# Reworking a nanobody against DNA damage-inducible protein I

The target is DNA damage-inducible protein I: MFVELIYDKRNFAGLPGARETILNELTKRMQRIFPEAEVRVKPMMTLPAINTDASKHEKELISRTVQEMFEEADMWLTEE

The starting nanobody: DVQLVESGGGLVQAGGSLRLSCAASGFLLRISTMYWGRQAPGKGREWVSDIFEVLGRIYYASSVKGRFTISRDNAKNTLYLQMNNLKPEDTALYYCVKTSRRYGEAYDVWGQGTQVTVSS

Backbone model:
């Protein structure tokens, strides 16, 4: 299984190291659900997407996990 | 310090338009789940629209779909609600919310609201 998060890099302007921080946090959360998952992140200037070979149900879990991850951003995404 | 300050409410005739603003401080609006809610006098709170731009997600309540548009200006860290073709039943206190969680528990932050009154 692979999970690739495509995100708009402009949303993270001014946050150096955001790609690595997002990758680390997403990998941790994804591997808790899918231990064999290969996780990738791709900052682009395009529409955001989740690219995956996961089933429809699994993709729903992936999407919920991403949103919950950012709702907890105060705990893992710090710019200070 | 997370703060949300709404503005742009007022009195408007039916069929008119208003744009509400929600100025955010203490966090990055562009990576947060944000929503607009409203509360009419003597009624419960009603969800109106939400946005989570990291996944490009925007949703509307059926009662406002096609009439209201949620948007944001990331340079100003400000959330907007464009309200068109307003009806008397849209009369309410409108507020913005940052959806947050800590250790899986809800930790939402609320603005104080801005009043919208639609006369017939």
């Amino acid at each position: 299984m692979f999970v690739e998060l495509i995100y708009d890099k402009r949303n993270f302007a001014g946050l150096p190291g955001a790609r690595e921080t997002i990758l680390n946090e997403l990998t941790k959360r994804m591997q808790r659900i899918f231990p064999e998952a290969e996780v990738r992140v791709k900052p682009m200037m395009t529409l955001p997407a989740i690219n995956t070979d996961a089933s429809k149900h699994e993709k729903e879990l992936i999407s919920r996990t991403v949103q919950e991850m950012f709702e907890e951003a105060d705990m893992w995404l710090t710019e200070e | 310090d997370v703060q949300l300050v709404e503005s742009g409410g007022g009195l408007v005739q039916a069929g008119g338009s208003l744009r509400l603003s929600c100025a955010a401080s203490g966090f990055l609006l562009r990576i947060s789940t944000m929503y607009w809610g409203r509360q009419a006098p003597g009624k419960g709170r009603e969800w109106v629209s939400d946005i989570f731009e990291v996944l490009g997600r925007i949703y509307y309540a059926s009662s406002v779909k096609g009439r209201f548009t949620i948007s944001r200006d990331n340079a100003k860290n400000t959330l907007y609600l464009q309200m068109n073709n307003l009806k008397p039943e849209d009369t309410a206190l409108y507020y913005c919310v940052k959806t947050s969680r800590r250790y899986g528990e809800a930790y939402d932050v609320w603005g104080q609201g801005t009043q919208v009154t639609v006369s017939s």

All structures and binding changes here are computed predictions, and none has been confirmed by measurement.

## CDR1 and the target's Asn11

Round 1 swaps the binder's Arg30 to Ser (numbering runs sequentially along each chain). This CDR1 arginine rests against the target's Asn11 and hydrogen-bonds to the backbone there and at Ala13. Judged against the start, the swap improves predicted binding, and the result becomes the parent sequence. Serine keeps both Asn11 contacts, while the binder's Thr33 gains a hydrogen bond to target Glu71. A shorter polar side chain may let the loop settle better.

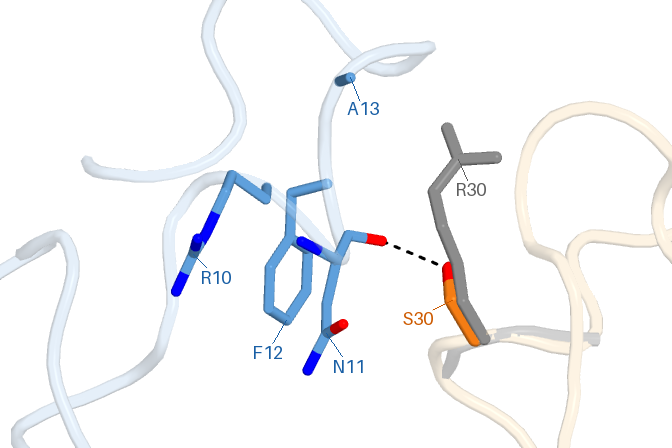
Arg30 to Ser beside target Asn11 and Ala13, with the old side chain gray, the new one orange and target residues blue. Throughout, dashed lines are the polar contacts of just the one model drawn; the text goes by what most predictions agree on, which may be fewer bonds.

## CDR2 and the target's Phe12 and Phe70

Round 2 combines Val54 to Pro in CDR2 with Thr99 to Tyr and Ala106 to Pro in CDR3. The valine touches target Phe12 and Phe70, the threonine meets target Glu71, and the alanine has no lasting partner. The prediction is a large regression from the parent sequence. Tyr99 still reaches Glu71 and Pro106 stays unengaged, but Pro54 loses Phe12, a possible cause.

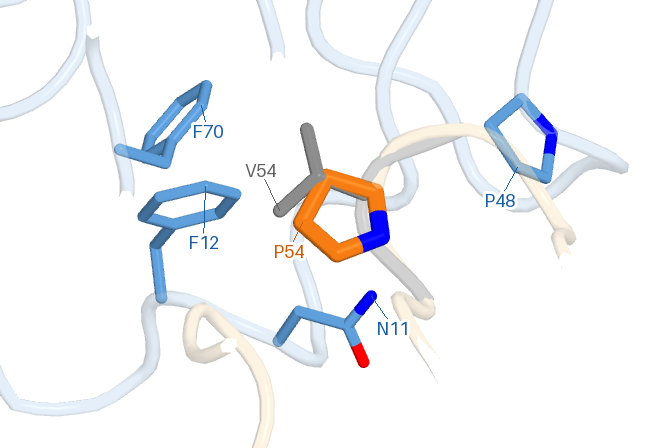
Val54 to Pro near target Phe12 and Phe70.

Round 3 repeats Val54 to Pro and Thr99 to Tyr, adding Asp108 to Glu at a position without steady target contact. With these swaps, the modelled association deteriorates. Glu108 finds no partner, and Pro54 again holds only the target's Phe70. The contacts do not explain why this loss is milder.

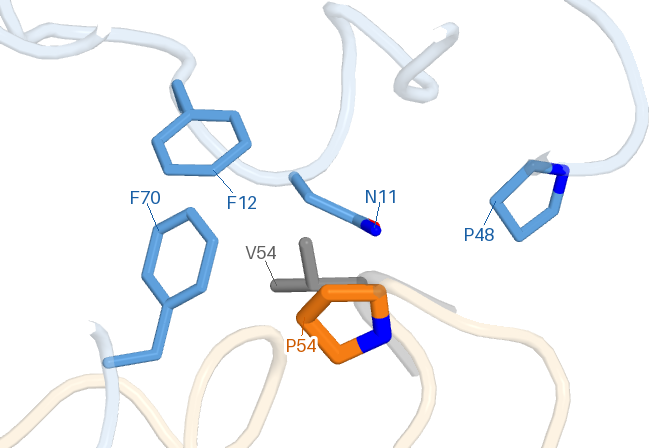
Val54 to Pro among target Asn11, Phe12, Pro48 and Phe70.

Round 4 tests Val54 to Pro alone, replacing the valine that spans the two target phenylalanines. Checked computationally, it looks like a major downgrade. The proline only grazes target Asn11, Pro48 and Phe70. In this otherwise unchanged loop, its rigid backbone probably draws the position away from the aromatic rings.

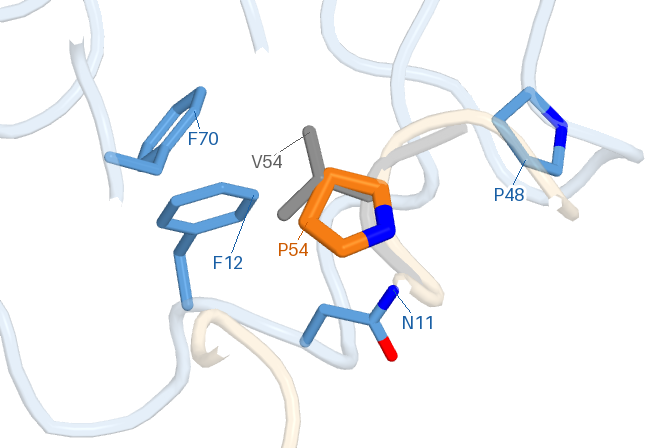
Val54 to Pro facing target Asn11, Pro48 and Phe70.

## CDR1 and CDR2 around the hydrophobic patch

Round 5 brings Ile31 to Ser, Phe52 to Gln and Thr99 to Arg. On the target, the isoleucine contacts Phe12 and Phe70, the phenylalanine Gln67 and Phe70, and the threonine Glu71. The trio seems to hurt predicted binding badly, and no reliable complex emerges. Replacing two hydrophobic partners of Phe70 with polar ones is a plausible cause, though no swap is isolated.

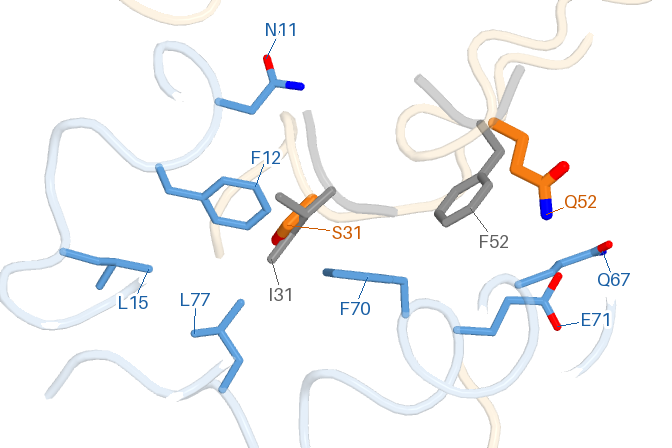
Ile31 to Ser and Phe52 to Gln around target Phe12, Gln67 and Phe70.

Round 6 swaps Ser30 to Gly, at the residue hydrogen-bonded to the backbone of target Asn11. By prediction, this is likely a poorer binder than the parent sequence. Glycine loses the bond and only brushes Asn11, suggesting that smallness alone is not enough here.

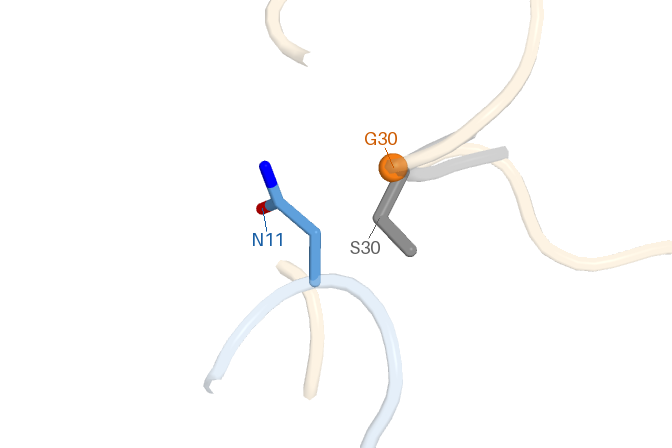
Ser30 to Gly beside target Asn11.

Round 7 changes Val54 to Ile, Leu55 to Phe and Arg57 to Ile. The valine meets target Phe12 and Phe70, the leucine lies against target Ile50, Ser63 and Val66, and the arginine skims target Ser63 and Gln67. Against the parent sequence, predicted binding is greatly diminished. Ile54 keeps both phenylalanines and Phe55 spreads onto target Leu5, Pro48 and Ala49, but Ile57 loses touch and the binder's Thr33 loses both hydrogen bonds. The extra bulk may shift the whole binder.

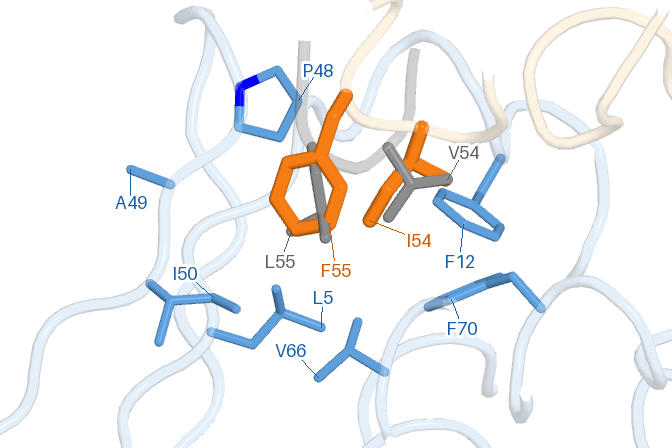
Leu55 to Phe and Val54 to Ile amid target Phe12, Pro48, Val66 and Phe70.

Round 8 tries Ser30 to His, Val54 to Tyr and Ser100 to Tyr. The old residues respectively meet the target's Asn11, its phenylalanine pair and, faintly, its Glu71. The computed result is a steep regression, with no dependable placement of the binder. All three side chains grow, so crowding is a reasonable guess.

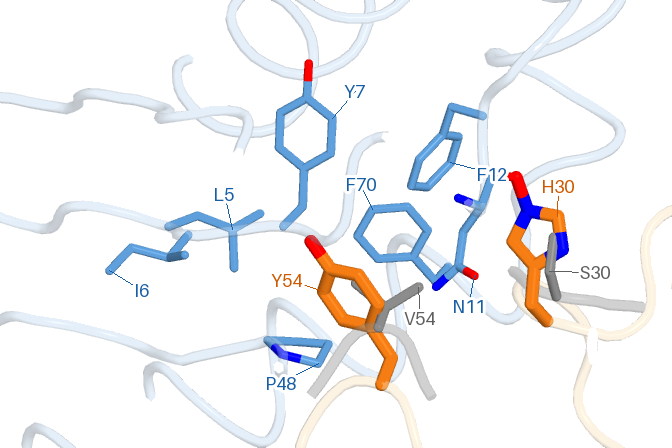
Val54 to Tyr and Ser30 to His near target Asn11, Phe12 and Phe70.

Round 9 swaps only Leu55 to Tyr, where leucine nestles against target Ile50, Ser63 and Val66. With tyrosine, the predicted association deteriorates sharply, and the binding geometry becomes uncertain. This largely nonpolar spot probably has trouble accommodating a large ring with a hydroxyl tip.

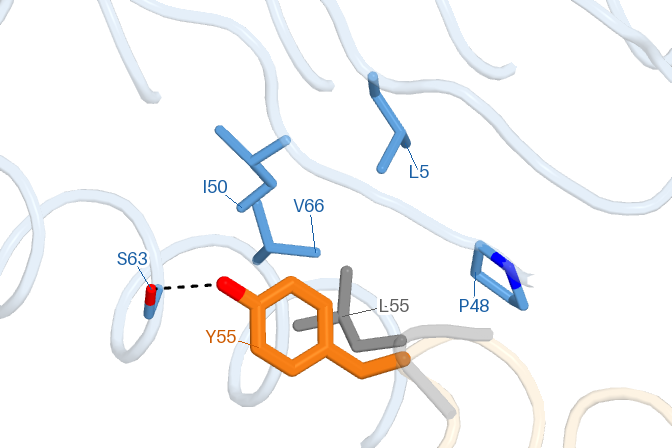
Leu55 to Tyr beside target Ile50, Ser63 and Val66.

Round 10 joins Leu55 to Tyr with Leu28 to Ile and Glu53 to Gln. Leu28 leans on target Leu15, while Glu53 lightly touches target Asn11 and Pro48. In silico, this looks like a severe downgrade. No trustworthy structure results, and the tyrosine could account for that, given its behavior alone.

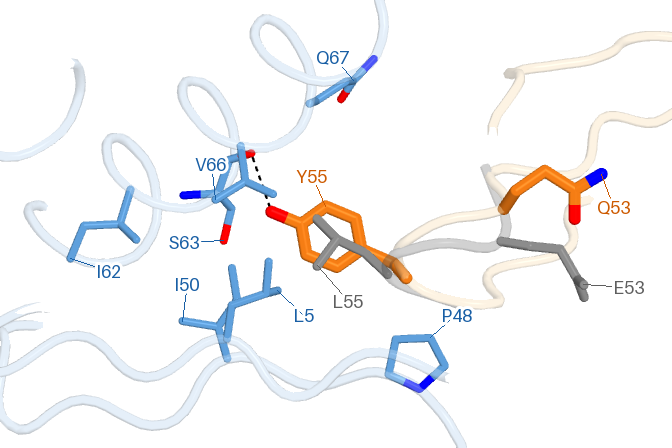
Leu55 to Tyr and Glu53 to Gln near target Pro48, Ile50 and Val66.

Round 11 makes Phe52 to Tyr, Val54 to Leu and Ser100 to Asp. The first two old residues share target Phe70, and the serine grazes target Glu71. The set seems very harmful to predicted binding, leaving no credible contacts to inspect. Tight space around Phe70 or a new negative charge near Glu71 could be responsible.

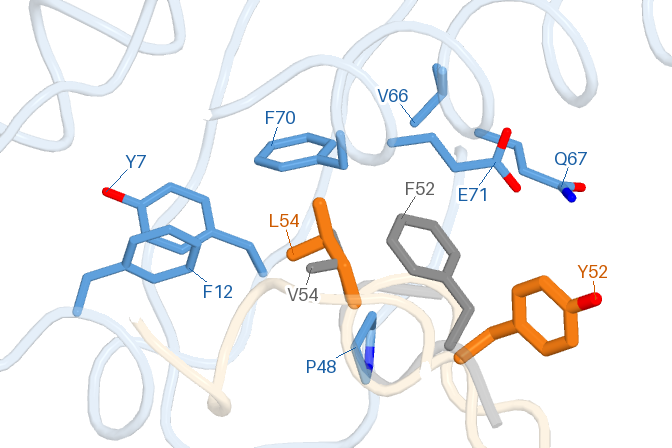
Val54 to Leu and Phe52 to Tyr around target Phe12, Gln67 and Phe70.

Round 12 combines Leu28 to Arg, Ser30 to Asn and Tyr103 to Pro. On the target, the leucine touches Leu15, the serine bonds to Asn11, and the tyrosine rests on Met75 with a backbone hydrogen bond to Glu72. The modelled binder is likely far poorer than the parent sequence, and its position is unresolved. Proline may distort CDR3, or arginine may suit its hydrophobic neighbor poorly.

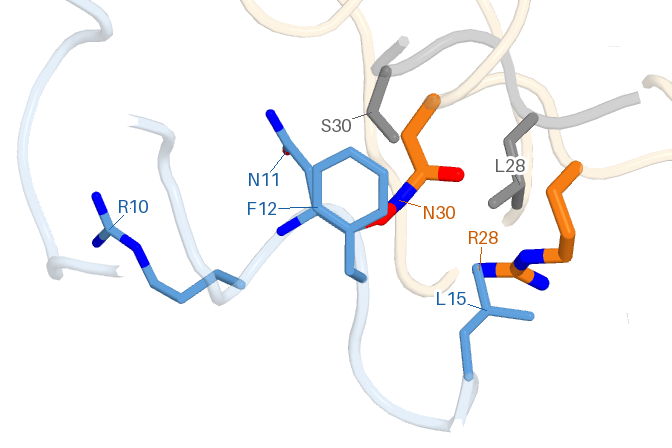
Ser30 to Asn and Leu28 to Arg near target Asn11 and Leu15.

## The target's acidic helix

Round 13 swaps Thr33 to Arg, replacing a hydrogen-bond partner of target Gln67 and Glu71. Judged against the parent sequence, predicted binding is essentially unchanged, and the swap is not kept. Arg33 forms a salt bridge with Glu71, and Ile31 gains target Leu15 and Leu77, but Leu55 leaves target Ile50 and Ser63. Gains and losses may cancel.

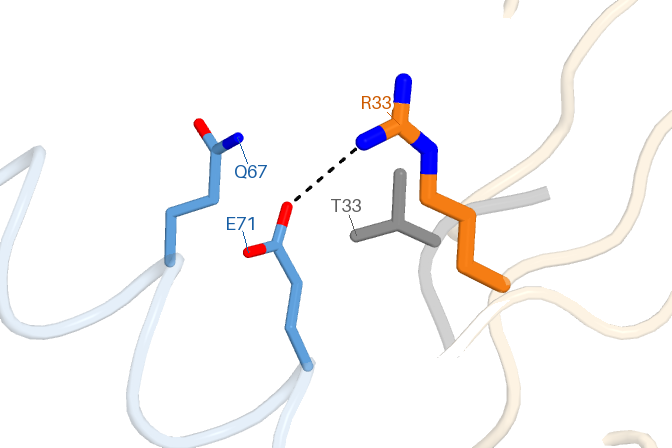
Thr33 to Arg beside target Gln67 and Glu71.

Round 14 groups Thr33 to Arg, Val54 to Pro and Ser100 to Gly. The threonine bonds to target Gln67 and Glu71, the valine spans the target phenylalanines, and the serine skims Glu71. The prediction is a large step back. Arg33 and Gly100 hardly reach Glu71, and Pro54 misses target Phe12, so the binder seems to lose packing without gaining the salt bridge.

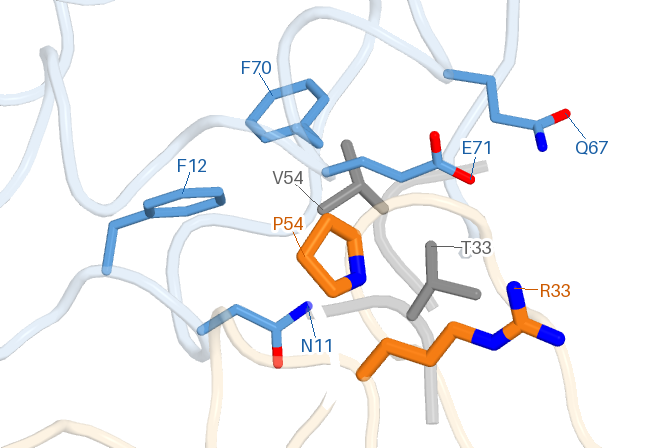
Val54 to Pro and Thr33 to Arg with target Phe12, Phe70 and Glu71.

Round 15 takes Thr33 to Arg with Arg57 to Leu and Thr99 to Tyr. Both threonines contact target Glu71, while Arg57 brushes target Ser63 and Gln67. With these swaps, the computed association seems to hold, and the parent sequence stays. Arg33 makes its salt bridge, Tyr99 lies against Glu71, and Leu57 grazes Gln67. The two additional swaps appear tolerated in this setting.

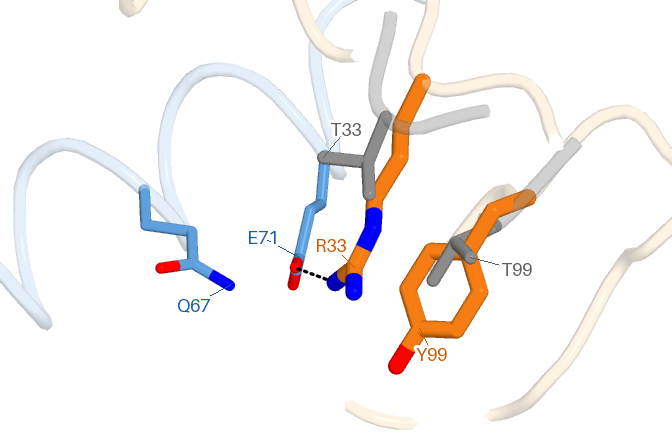
Thr33 to Arg and Thr99 to Tyr near target Gln67 and Glu71.

Round 16 swaps Tyr103 to Asn, at the CDR3 contact with target Glu72 and Met75. Checked computationally, it looks like a wash and is not carried forward. Asparagine only skims both residues, suggesting that the ring contributes little.

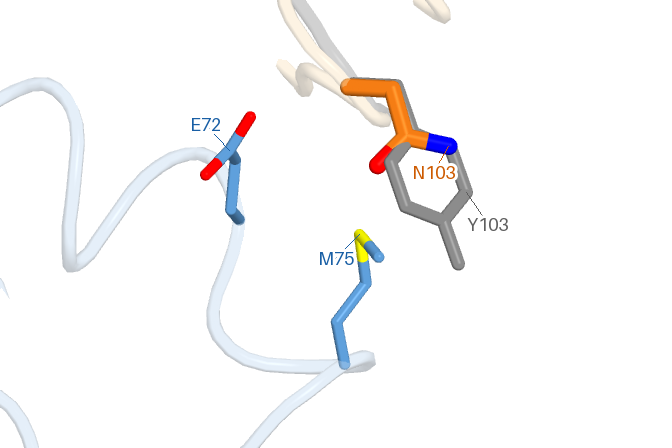
Tyr103 to Asn beside target Glu72 and Met75.

## The loops facing the target's Asn11, Phe12 and Leu15

Round 17 makes Ser30 to Arg, Ile31 to Leu and Glu105 to Arg. The serine bonds to target Asn11, the isoleucine touches target Phe12 and Phe70, and the glutamate has no steady partner. Together the swaps seem to hurt predicted binding. Arg30 regains its original contacts, Leu31 trades Phe70 for Asn11, and Arg105 stays free. Undoing round 1 may be explanation enough.

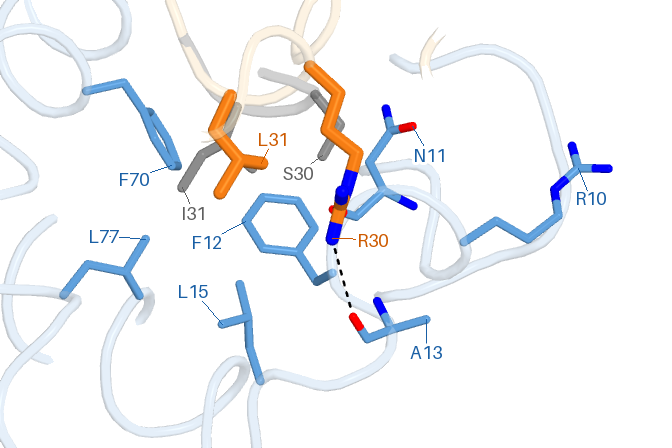
Ile31 to Leu and Ser30 to Arg near target Asn11, Phe12 and Phe70.

Round 18 swaps Leu28 to Tyr, next to target Leu15. The prediction puts it roughly on par with the parent sequence, which is retained. Tyrosine keeps Leu15 and adds target Gly14, so this spot probably has room for a ring but little use for it.

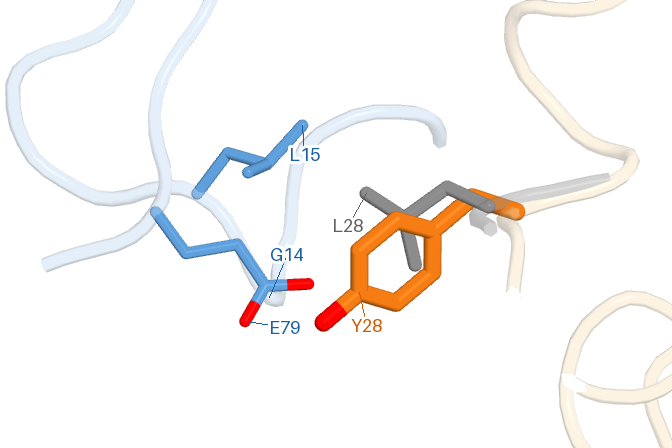
Leu28 to Tyr beside target Gly14 and Leu15.

Round 19 combines Thr33 to Arg, Glu53 to Pro and Val54 to Pro. On the target, the threonine bonds to Gln67 and Glu71, the glutamate grazes Asn11 and Pro48, and the valine spans Phe12 and Phe70. Judged against the parent sequence, the combination improves predicted binding, and all three swaps are kept.

Arg33 forms its salt bridge with target Glu71, Pro53 makes a backbone hydrogen bond to target Asn11, and Pro54 now touches both phenylalanines. Adjacent prolines may fix CDR2 in a shape that Pro54 alone cannot hold. Glu53 to Pro is never tested by itself, so the credit belongs to the combination.

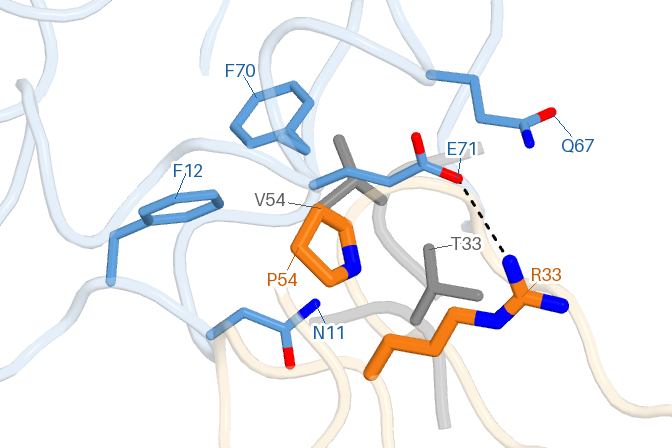
Val54 to Pro and Thr33 to Arg among target Asn11, Phe12, Phe70 and Glu71.

## The whole interface

The best design carries Arg30 to Ser, Thr33 to Arg, Glu53 to Pro and Val54 to Pro. It is predicted to bind far better than the start, with a confidently modelled interface.

Its sequence: DVQLVESGGGLVQAGGSLRLSCAASGFLLSISRMYWGRQAPGKGREWVSDIFPPLGRIYYASSVKGRFTISRDNAKNTLYLQMNNLKPEDTALYYCVKTSRRYGEAYDVWGQGTQVTVSS

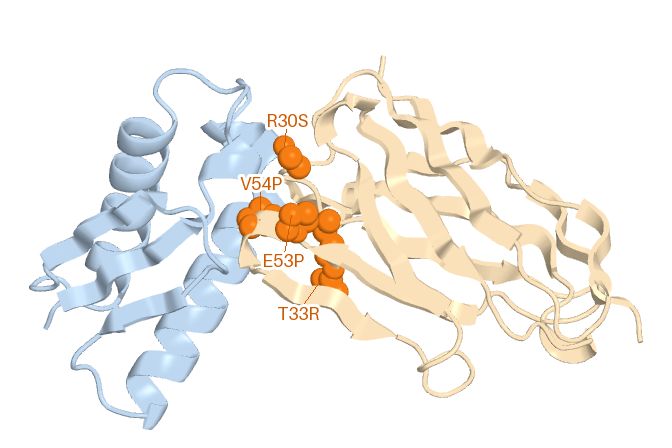
The final complex, with the target pale blue, the binder pale orange and side chains that differ from the start as orange spheres.

The predictions favor closely fitted hydrophobic cover for the target's Phe12 and Phe70, supplied by the binder's Ile31, Phe52 and position 54, with Leu55 against target Val66. Position 54 suits valine, or proline when accompanied by Pro53 and Arg33.

Around that core, they favor a small hydrogen-bonding serine at binder position 30, facing target Asn11. Positive side chains meet the acidic helix: Arg33 and Arg101 pair with target Glu71, and Lys98 with target Asp74, although adding Arg33 alone brings no predicted gain. Binder positions 28 and 103 are more forgiving, accepting tyrosine and asparagine respectively.

They disfavor glycine or arginine at 30, tyrosine at 55, and proline at 54 without its proline neighbor. Less certainly, since the evidence comes from combined swaps, they also disfavor polar replacements at 31 and 52 and extra bulk at 54.